# Fitting a minibinder to an ArsR-type domain

How can one small protein complement a surface where nonpolar patches lie among amides and charges of both signs? Covering carbon releases ordered water, but every buried polar group needs a new partner. Here that surface belongs to an HTH arsR-type domain-containing protein from Micrococcales. All structures and outcomes below are computed predictions, with nothing measured.

Target: MDTVRIVDLTAIFAALANPKRRRILASLREPERHYQPNPGIDMREMGVCVSQVSAHLGVSAATASQFLAQLRDVGLLTSQRIGKFTYYQRNDQQVQAVADAVQSSI

Starting binder: NSSSSSKTIIEVIEELLILIERMKKYFKEAIQFLIDEGMSPEEAEREAKEVYEEQQKDLKSHFKGQIKIAAQ

Predicted starting complex, target first:
Amino acid sequence: MDTVRIVDLTAIFAALANPKRRRILASLREPERHYQPNPGIDMREMGVCVSQVSAHLGVSAATASQFLAQLRDVGLLTSQRIGKFTYYQRNDQQVQAVADAVQSSI
Amino acid sequence: NSSSSSKTIIEVIEELLILIERMKKYFKEAIQFLIDEGMSPEEAEREAKEVYEEQQKDLKSHFKGQIKIAAQ
């Protein structure tokens, strides 16, 4: 039996319904164009933290934290802890999987 | 190529409730993040709760059309 791993489109569409959450994802294609880097952190290799997203979107740290966690929970971001902070990167493989699932399902 | 069927109102509500439970996790993470940034626990909970409640309302609004269709 071939069990297809289906992208959870309901959760993903809910995660992407907010334009600011979509801006996070888009900005992380080229983070150096949108974010001020932290010393010693390569944003392409390591990602951006909550405070960088808060500043970029003009939202509170509480809002940025909850947006990033939601995008990570559906797999569109991955995260890693570097020192005291969590850094988030775009998951291009999952973004492509979502695009493929939309094309084949709609 | 499976047969399509409309979701029942129960199925739509269950999906919404699952996503609300996930948002509770994001809310708790935000509290700890704000405390780590130096905010008092009471203020961190209050600020994160305001965001969590706003996000719940947005999520319910996102599901509103599906609930109306399923209730027909």

Each trial mutates the running best, initially this 72-residue binder.

## Trial 1

Problem: What does H62F do in the binder's second helix?

Solution: It scores above the start and is kept. His62 lies against target Ala14 and Ala17; Phe62 holds both and adds target Phe13. A nonpolar ring probably suits this hydrocarbon patch better than a polar imidazole.

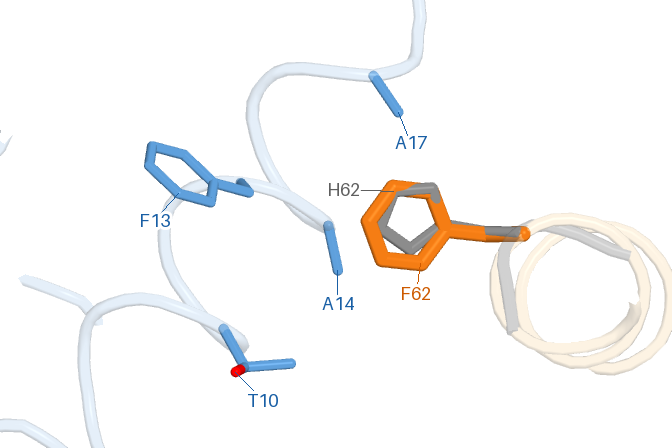
H62F with target Thr10, Phe13, Ala14 and Ala17, showing the old side chain gray, the new orange and target residues blue. Dashes in these pictures mark polar contacts in a single prediction; a bond that most other predictions lack is treated as absent in the text.

## Trial 2

Problem: How does A48V/Q55N/L59V fare along that same helix?

Solution: It scores far below the running best and is dropped. Beforehand, Ala48's backbone hydrogen-bonds to target Gln66, Gln55 meets target Phe67, and Leu59 grazes target Ala14. The variant cannot be placed reliably; perhaps two beta-branched valines strain the helix.

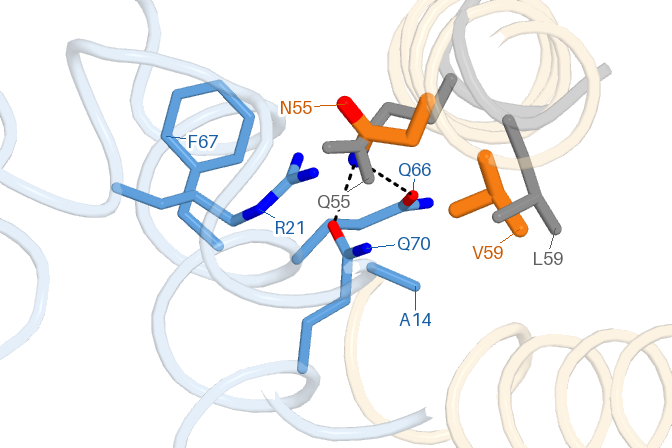
Q55N/L59V with target Ala14, Arg21, Gln66, Phe67 and Gln70.

## Trial 3

Problem: What follows when K25I/Y26F/Y52D alters both helices?

Solution: The variant falls far below the running best, with no dependable binding geometry. Lys25 and Tyr52 make only light contact beforehand, but Tyr26 spans target Gln66, Ala69, Gln70 and Asp73, hydrogen-bonding to the last. Phenylalanine lacks the necessary hydroxyl, which may contribute.

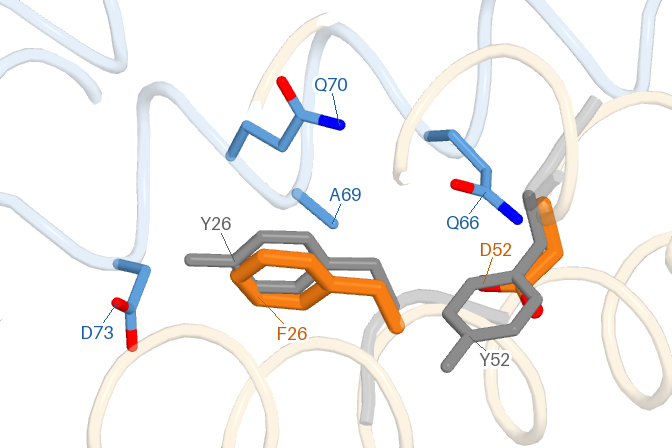
Y26F/Y52D with target Gln66, Ala69, Gln70 and Asp73.

## Trial 4

Problem: Where does E15D/K25R/E29N/F63I, mostly in the first helix, land?

Solution: Far below the running best, and its placement is uncertain. Glu15 and Phe63, which rest against target Thr10, both shrink. Neutral Asn29 also cannot reproduce Glu29's salt bridge to target Arg72. Any of these changes could matter.

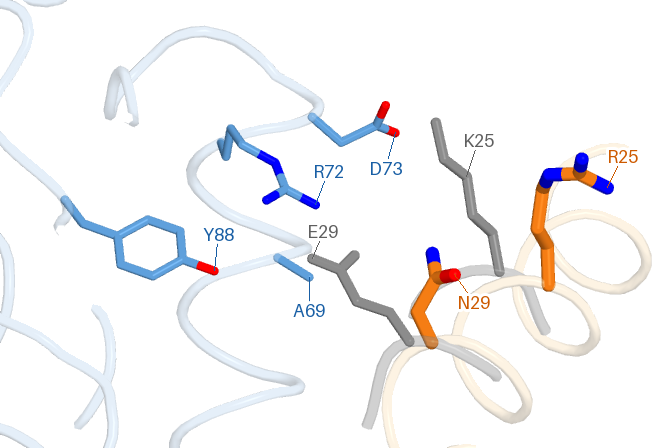
E29N/K25R overlaid on the earlier pose, with target Ala69, Arg72, Asp73 and Tyr88.

## Trial 5

Problem: What happens when L19F/Y26S/F63L redistributes the aromatic rings?

Solution: It scores far below the running best and yields no trustworthy complex. Leu19 originally meets target Ala11, and Phe63 target Thr10. Serine is too small to cover Tyr26's broad footprint, a plausible but unisolated cause.

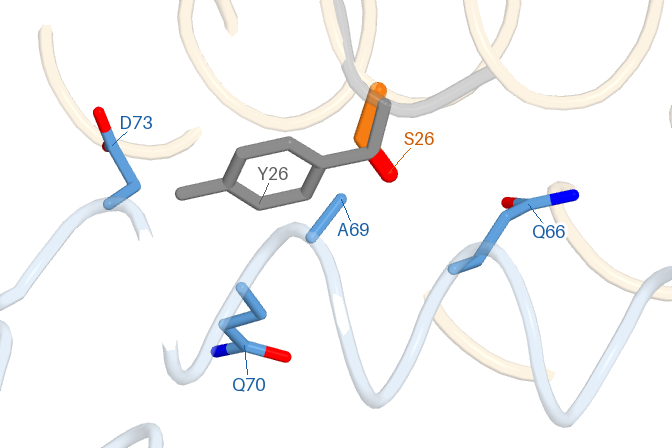
Y26S overlaid on the earlier pose, with target Gln66, Ala69, Gln70 and Asp73.

## Trial 6

Problem: How does R22Q/A30M/L34F/E47D compare?

Solution: This set also scores far below the running best, without a settled orientation. It removes the charge with which Arg22 bridges target Asp8 and Asp73. Extra bulk at binder positions 30 and 34 might also crowd their target neighbours Gln66, Ala61 and Ala62.

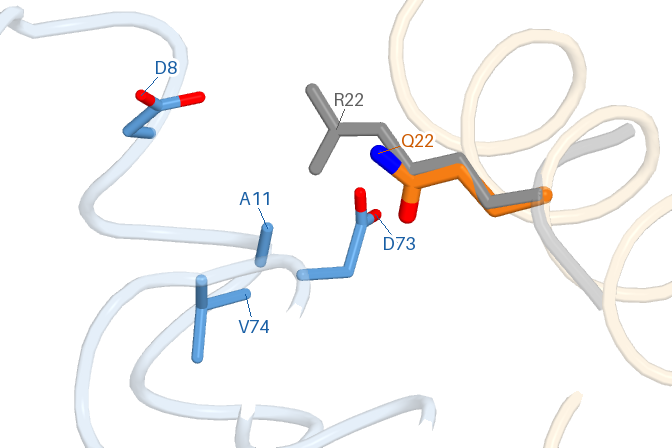
R22Q overlaid on the earlier pose, with target Asp8, Ala11, Asp73 and Val74.

## Trial 7

Problem: What comes of K25R/E29N/E37D, confined to the first helix?

Solution: It ends far below the running best, with no reliable placement. Lys25 and Glu37 initially just brush target Asp73 and Phe85, respectively. Suspicion therefore falls on losing Glu29's bridge to target Arg72, although K25R accompanies E29N both times.

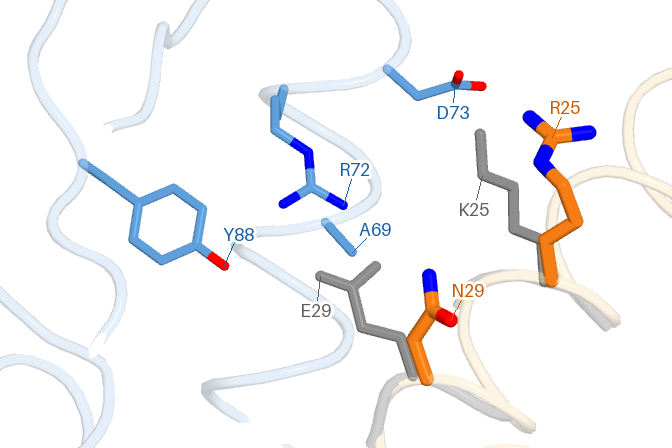
E29N/K25R superimposed on the earlier pose, beside target Ala69, Arg72, Asp73 and Tyr88.

## Trial 8

Problem: F27A/A48S/V51A trims two side chains and adds a hydroxyl; what results?

Solution: It scores far above the running best and replaces it. Ser48 retains the backbone hydrogen bond to target Gln66 and adds one through its side chain. Ala51 stays against target Ala62 and Thr63 but releases Gln66, which binder position 27 still grazes. Binder Tyr52's backbone now bonds to that glutamine too, and Asp58 to target Asn18. Less bulk may let these polar partners approach.

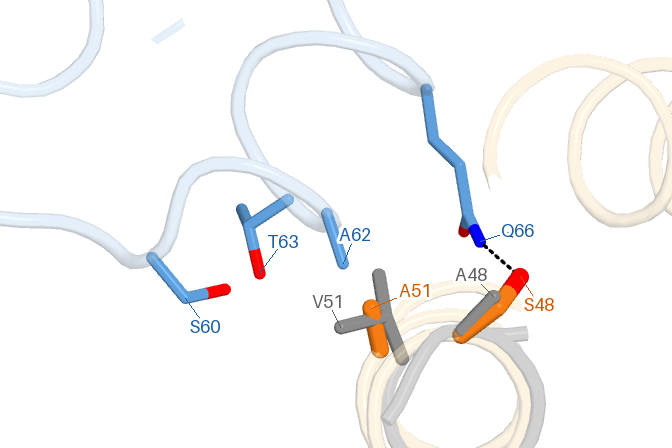
V51A/A48S with target Ser60, Ala62, Thr63 and Gln66.

## Trial 9

Problem: How does this design respond to E15K/F33T/Q55N?

Solution: The variant scores below the running best and is dropped. Thr33 loosens Phe33's contact with target Val50, while Asn55 hydrogen-bonds to target Gln66 instead of Arg21. New salt bridges join Lys15 to target Asp8 and Asp36 to target Arg81, so the contacts alone do not explain the decline.

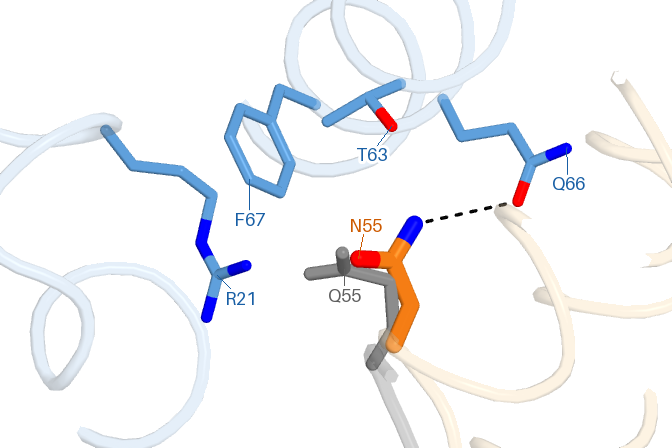
Q55N with target Arg21, Thr63, Gln66 and Phe67.

## Trial 10

Problem: What is the effect of I18Y/A27E/E47D/D58G across both helices?

Solution: It scores far below the running best. Gly58 loses Asp58's hydrogen bond to target Asn18, and Ser48's side chain loses its bond to target Gln66. Tyr18 finds no lasting partner, while Glu27 and Asp47 make only glancing contact. Glycine's flexibility, or new charge near the glutamine, may disturb the fit.

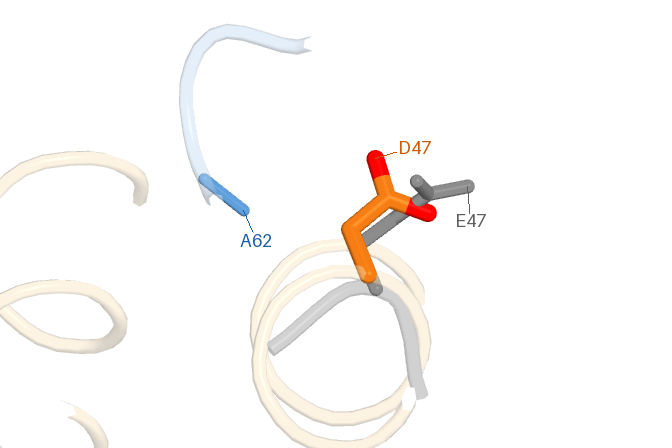
E47D with target Ala62.

## Trial 11

Problem: Where does E15D/A51L/Y52M leave the design?

Solution: Far below the running best, with no credible docking arrangement. Leucine may be too large where Ala51 meets target Ala62 and Thr63. Methionine could still make Tyr52's backbone bond to target Gln66, but only if the helix stays in place.

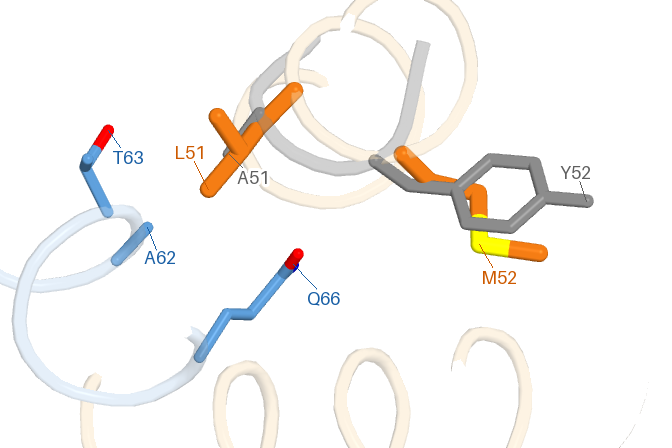
A51L/Y52M with target Ala62, Thr63 and Gln66.

## Trial 12

Problem: What does M23H/F33T/D36S do along the first helix?

Solution: It scores above the running best and is carried forward. His23 turns a faint contact with target Gln70 into a hydrogen bond. Ser36 bonds to target Arg81 and the Lys84 backbone, whereas Asp36 has no steady partner, and Glu37 settles against target Phe85. These gains may offset Thr33's lighter contact with target Val50.

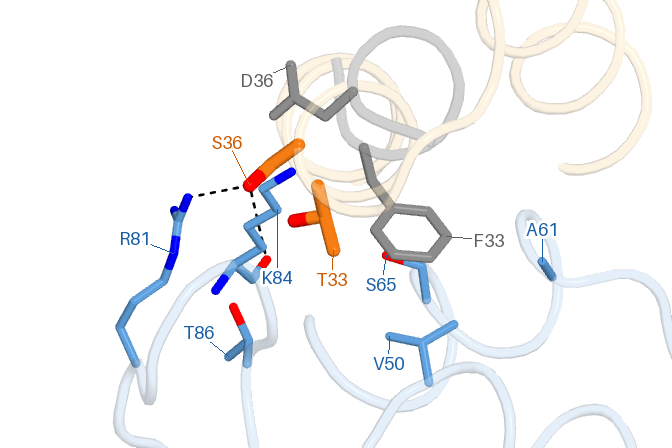
F33T/D36S with target Val50, Ala61, Ser65, Arg81, Lys84 and Thr86.

## Trial 13

Problem: How does H23M/E47A/A51D fare?

Solution: It scores far below the running best, despite new hydrogen bonds, including Asp51's to target Thr63. The binder loses the bonds from His23 to target Gln70, Tyr26 to target Asp73, and Ser36 to target Arg81 and Lys84. Ala47 remains peripheral. Stripping water from a carboxylate at position 51 may cost more than its bonds repay.

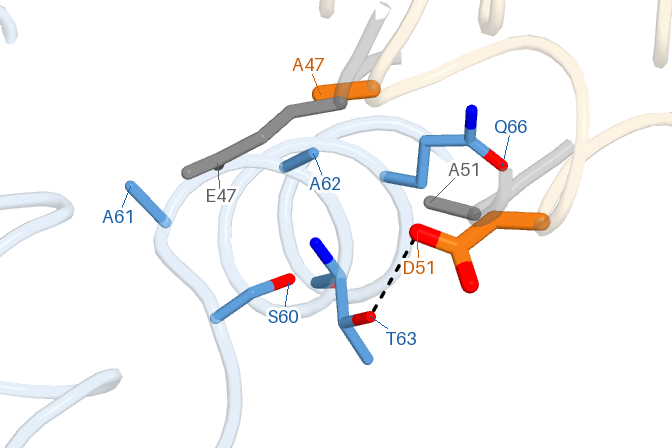
A51D/E47A with target Ser60, Ala61, Ala62, Thr63 and Gln66.

## Trial 14

Problem: What follows from S36D/E37M/Q55N/Q56V, a neighbouring pair in each helix?

Solution: The variant scores above the running best and takes its place. Asp36 trades serine's hydrogen bonds for a salt bridge to target Arg81. Met37 gives up a bond to the target's Thr86 backbone but nestles against Ser51, Ala61 and Phe85, which may suit its flexible, nonpolar chain. Asn55 leaves target Arg21 and Phe67 to bond with Gln66, Thr33 closes on target Val50, and position 56 stays unengaged. No single mutation can claim the gain.

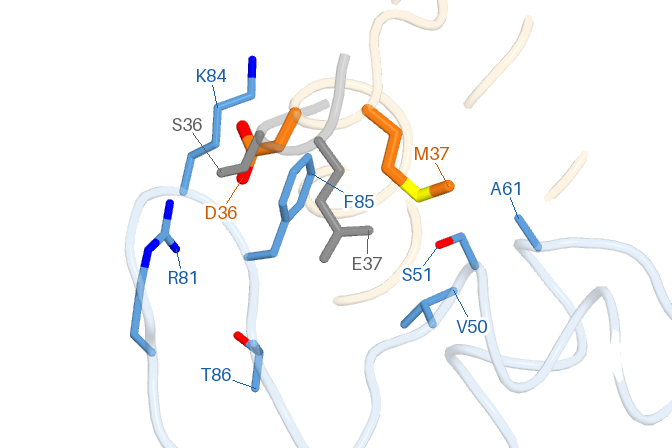
E37M/S36D with target Val50, Ser51, Ala61, Arg81, Lys84, Phe85 and Thr86.

## Trial 15

Problem: What does A30S, one added hydroxyl in the first helix, change?

Solution: It scores about level with the running best and is not kept. Ala30 only skims the surface, whereas Ser30 hydrogen-bonds to target Ser65 and leans on Gln66. The new bond may merely replace one to water.

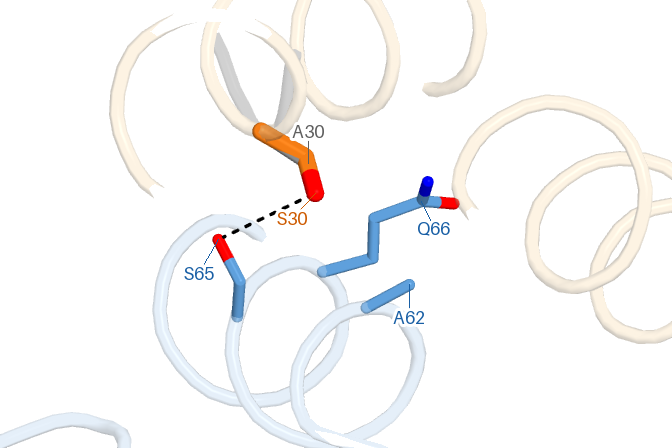
A30S with target Ala62, Ser65 and Gln66.

## Trial 16

Problem: How does Y26H/N55Q/F62Y compare?

Solution: It scores below the running best. His26 loses tyrosine's contact with target Gln66 and its hydrogen bond to Asp73. That seems the likeliest cost, since Tyr62 keeps phenylalanine's partners and Gln55 gains target Gln70 and Phe67.

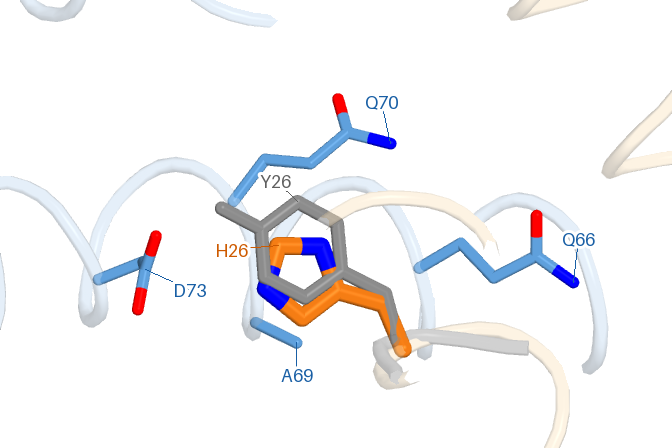
Y26H with target Gln66, Ala69, Gln70 and Asp73.

## What the predictions favor

The overall best comes from trial 14 and scores far above the start, with a confidently predicted interface. It carries M23H/F27A/F33T/E37M/A48S/V51A/Q55N/Q56V/H62F, with position 36 back at aspartate.

Final binder: NSSSSSKTIIEVIEELLILIERHKKYAKEAIQTLIDMGMSPEEAERESKEAYEENVKDLKSFFKGQIKIAAQ

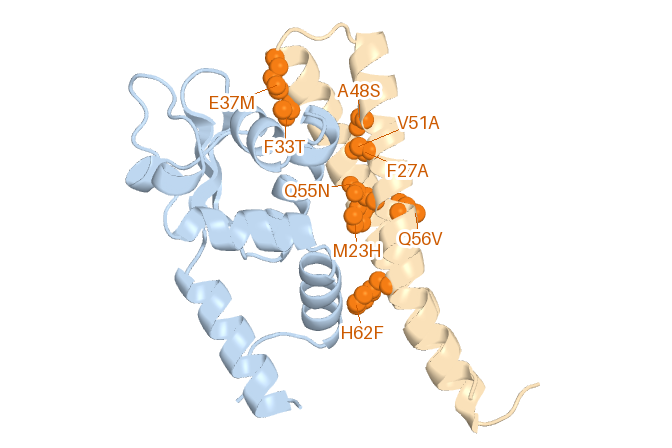
The final complex, with the target pale blue, the binder pale orange and side chains that differ from the start as orange spheres.

On the binder's first helix, the predictions favor Tyr26, combining a broad ring with a hydroxyl for target Asp73. Complementary charges flank it: Arg22 for target Asp8, Glu29 for target Arg72, and Asp36 for target Arg81. His23 meets target Gln70, while Leu19, Leu34 and Met37 supply nonpolar contact.

On the second helix, they favor small Ala51 against target Ala62 and Thr63, and hydrogen bonds to target Gln66 from Ser48, Asn55 and the Tyr52 backbone. Phe62, a nonpolar ring over target Phe13, Ala14 and Ala17, is the only gain isolated by a single mutation.

The other preferences are inferred from contacts and grouped mutations. With that caution, the predictions argue against replacing Tyr26, neutralizing Arg22 or Glu29, or putting bulk or negative charge at binder position 51.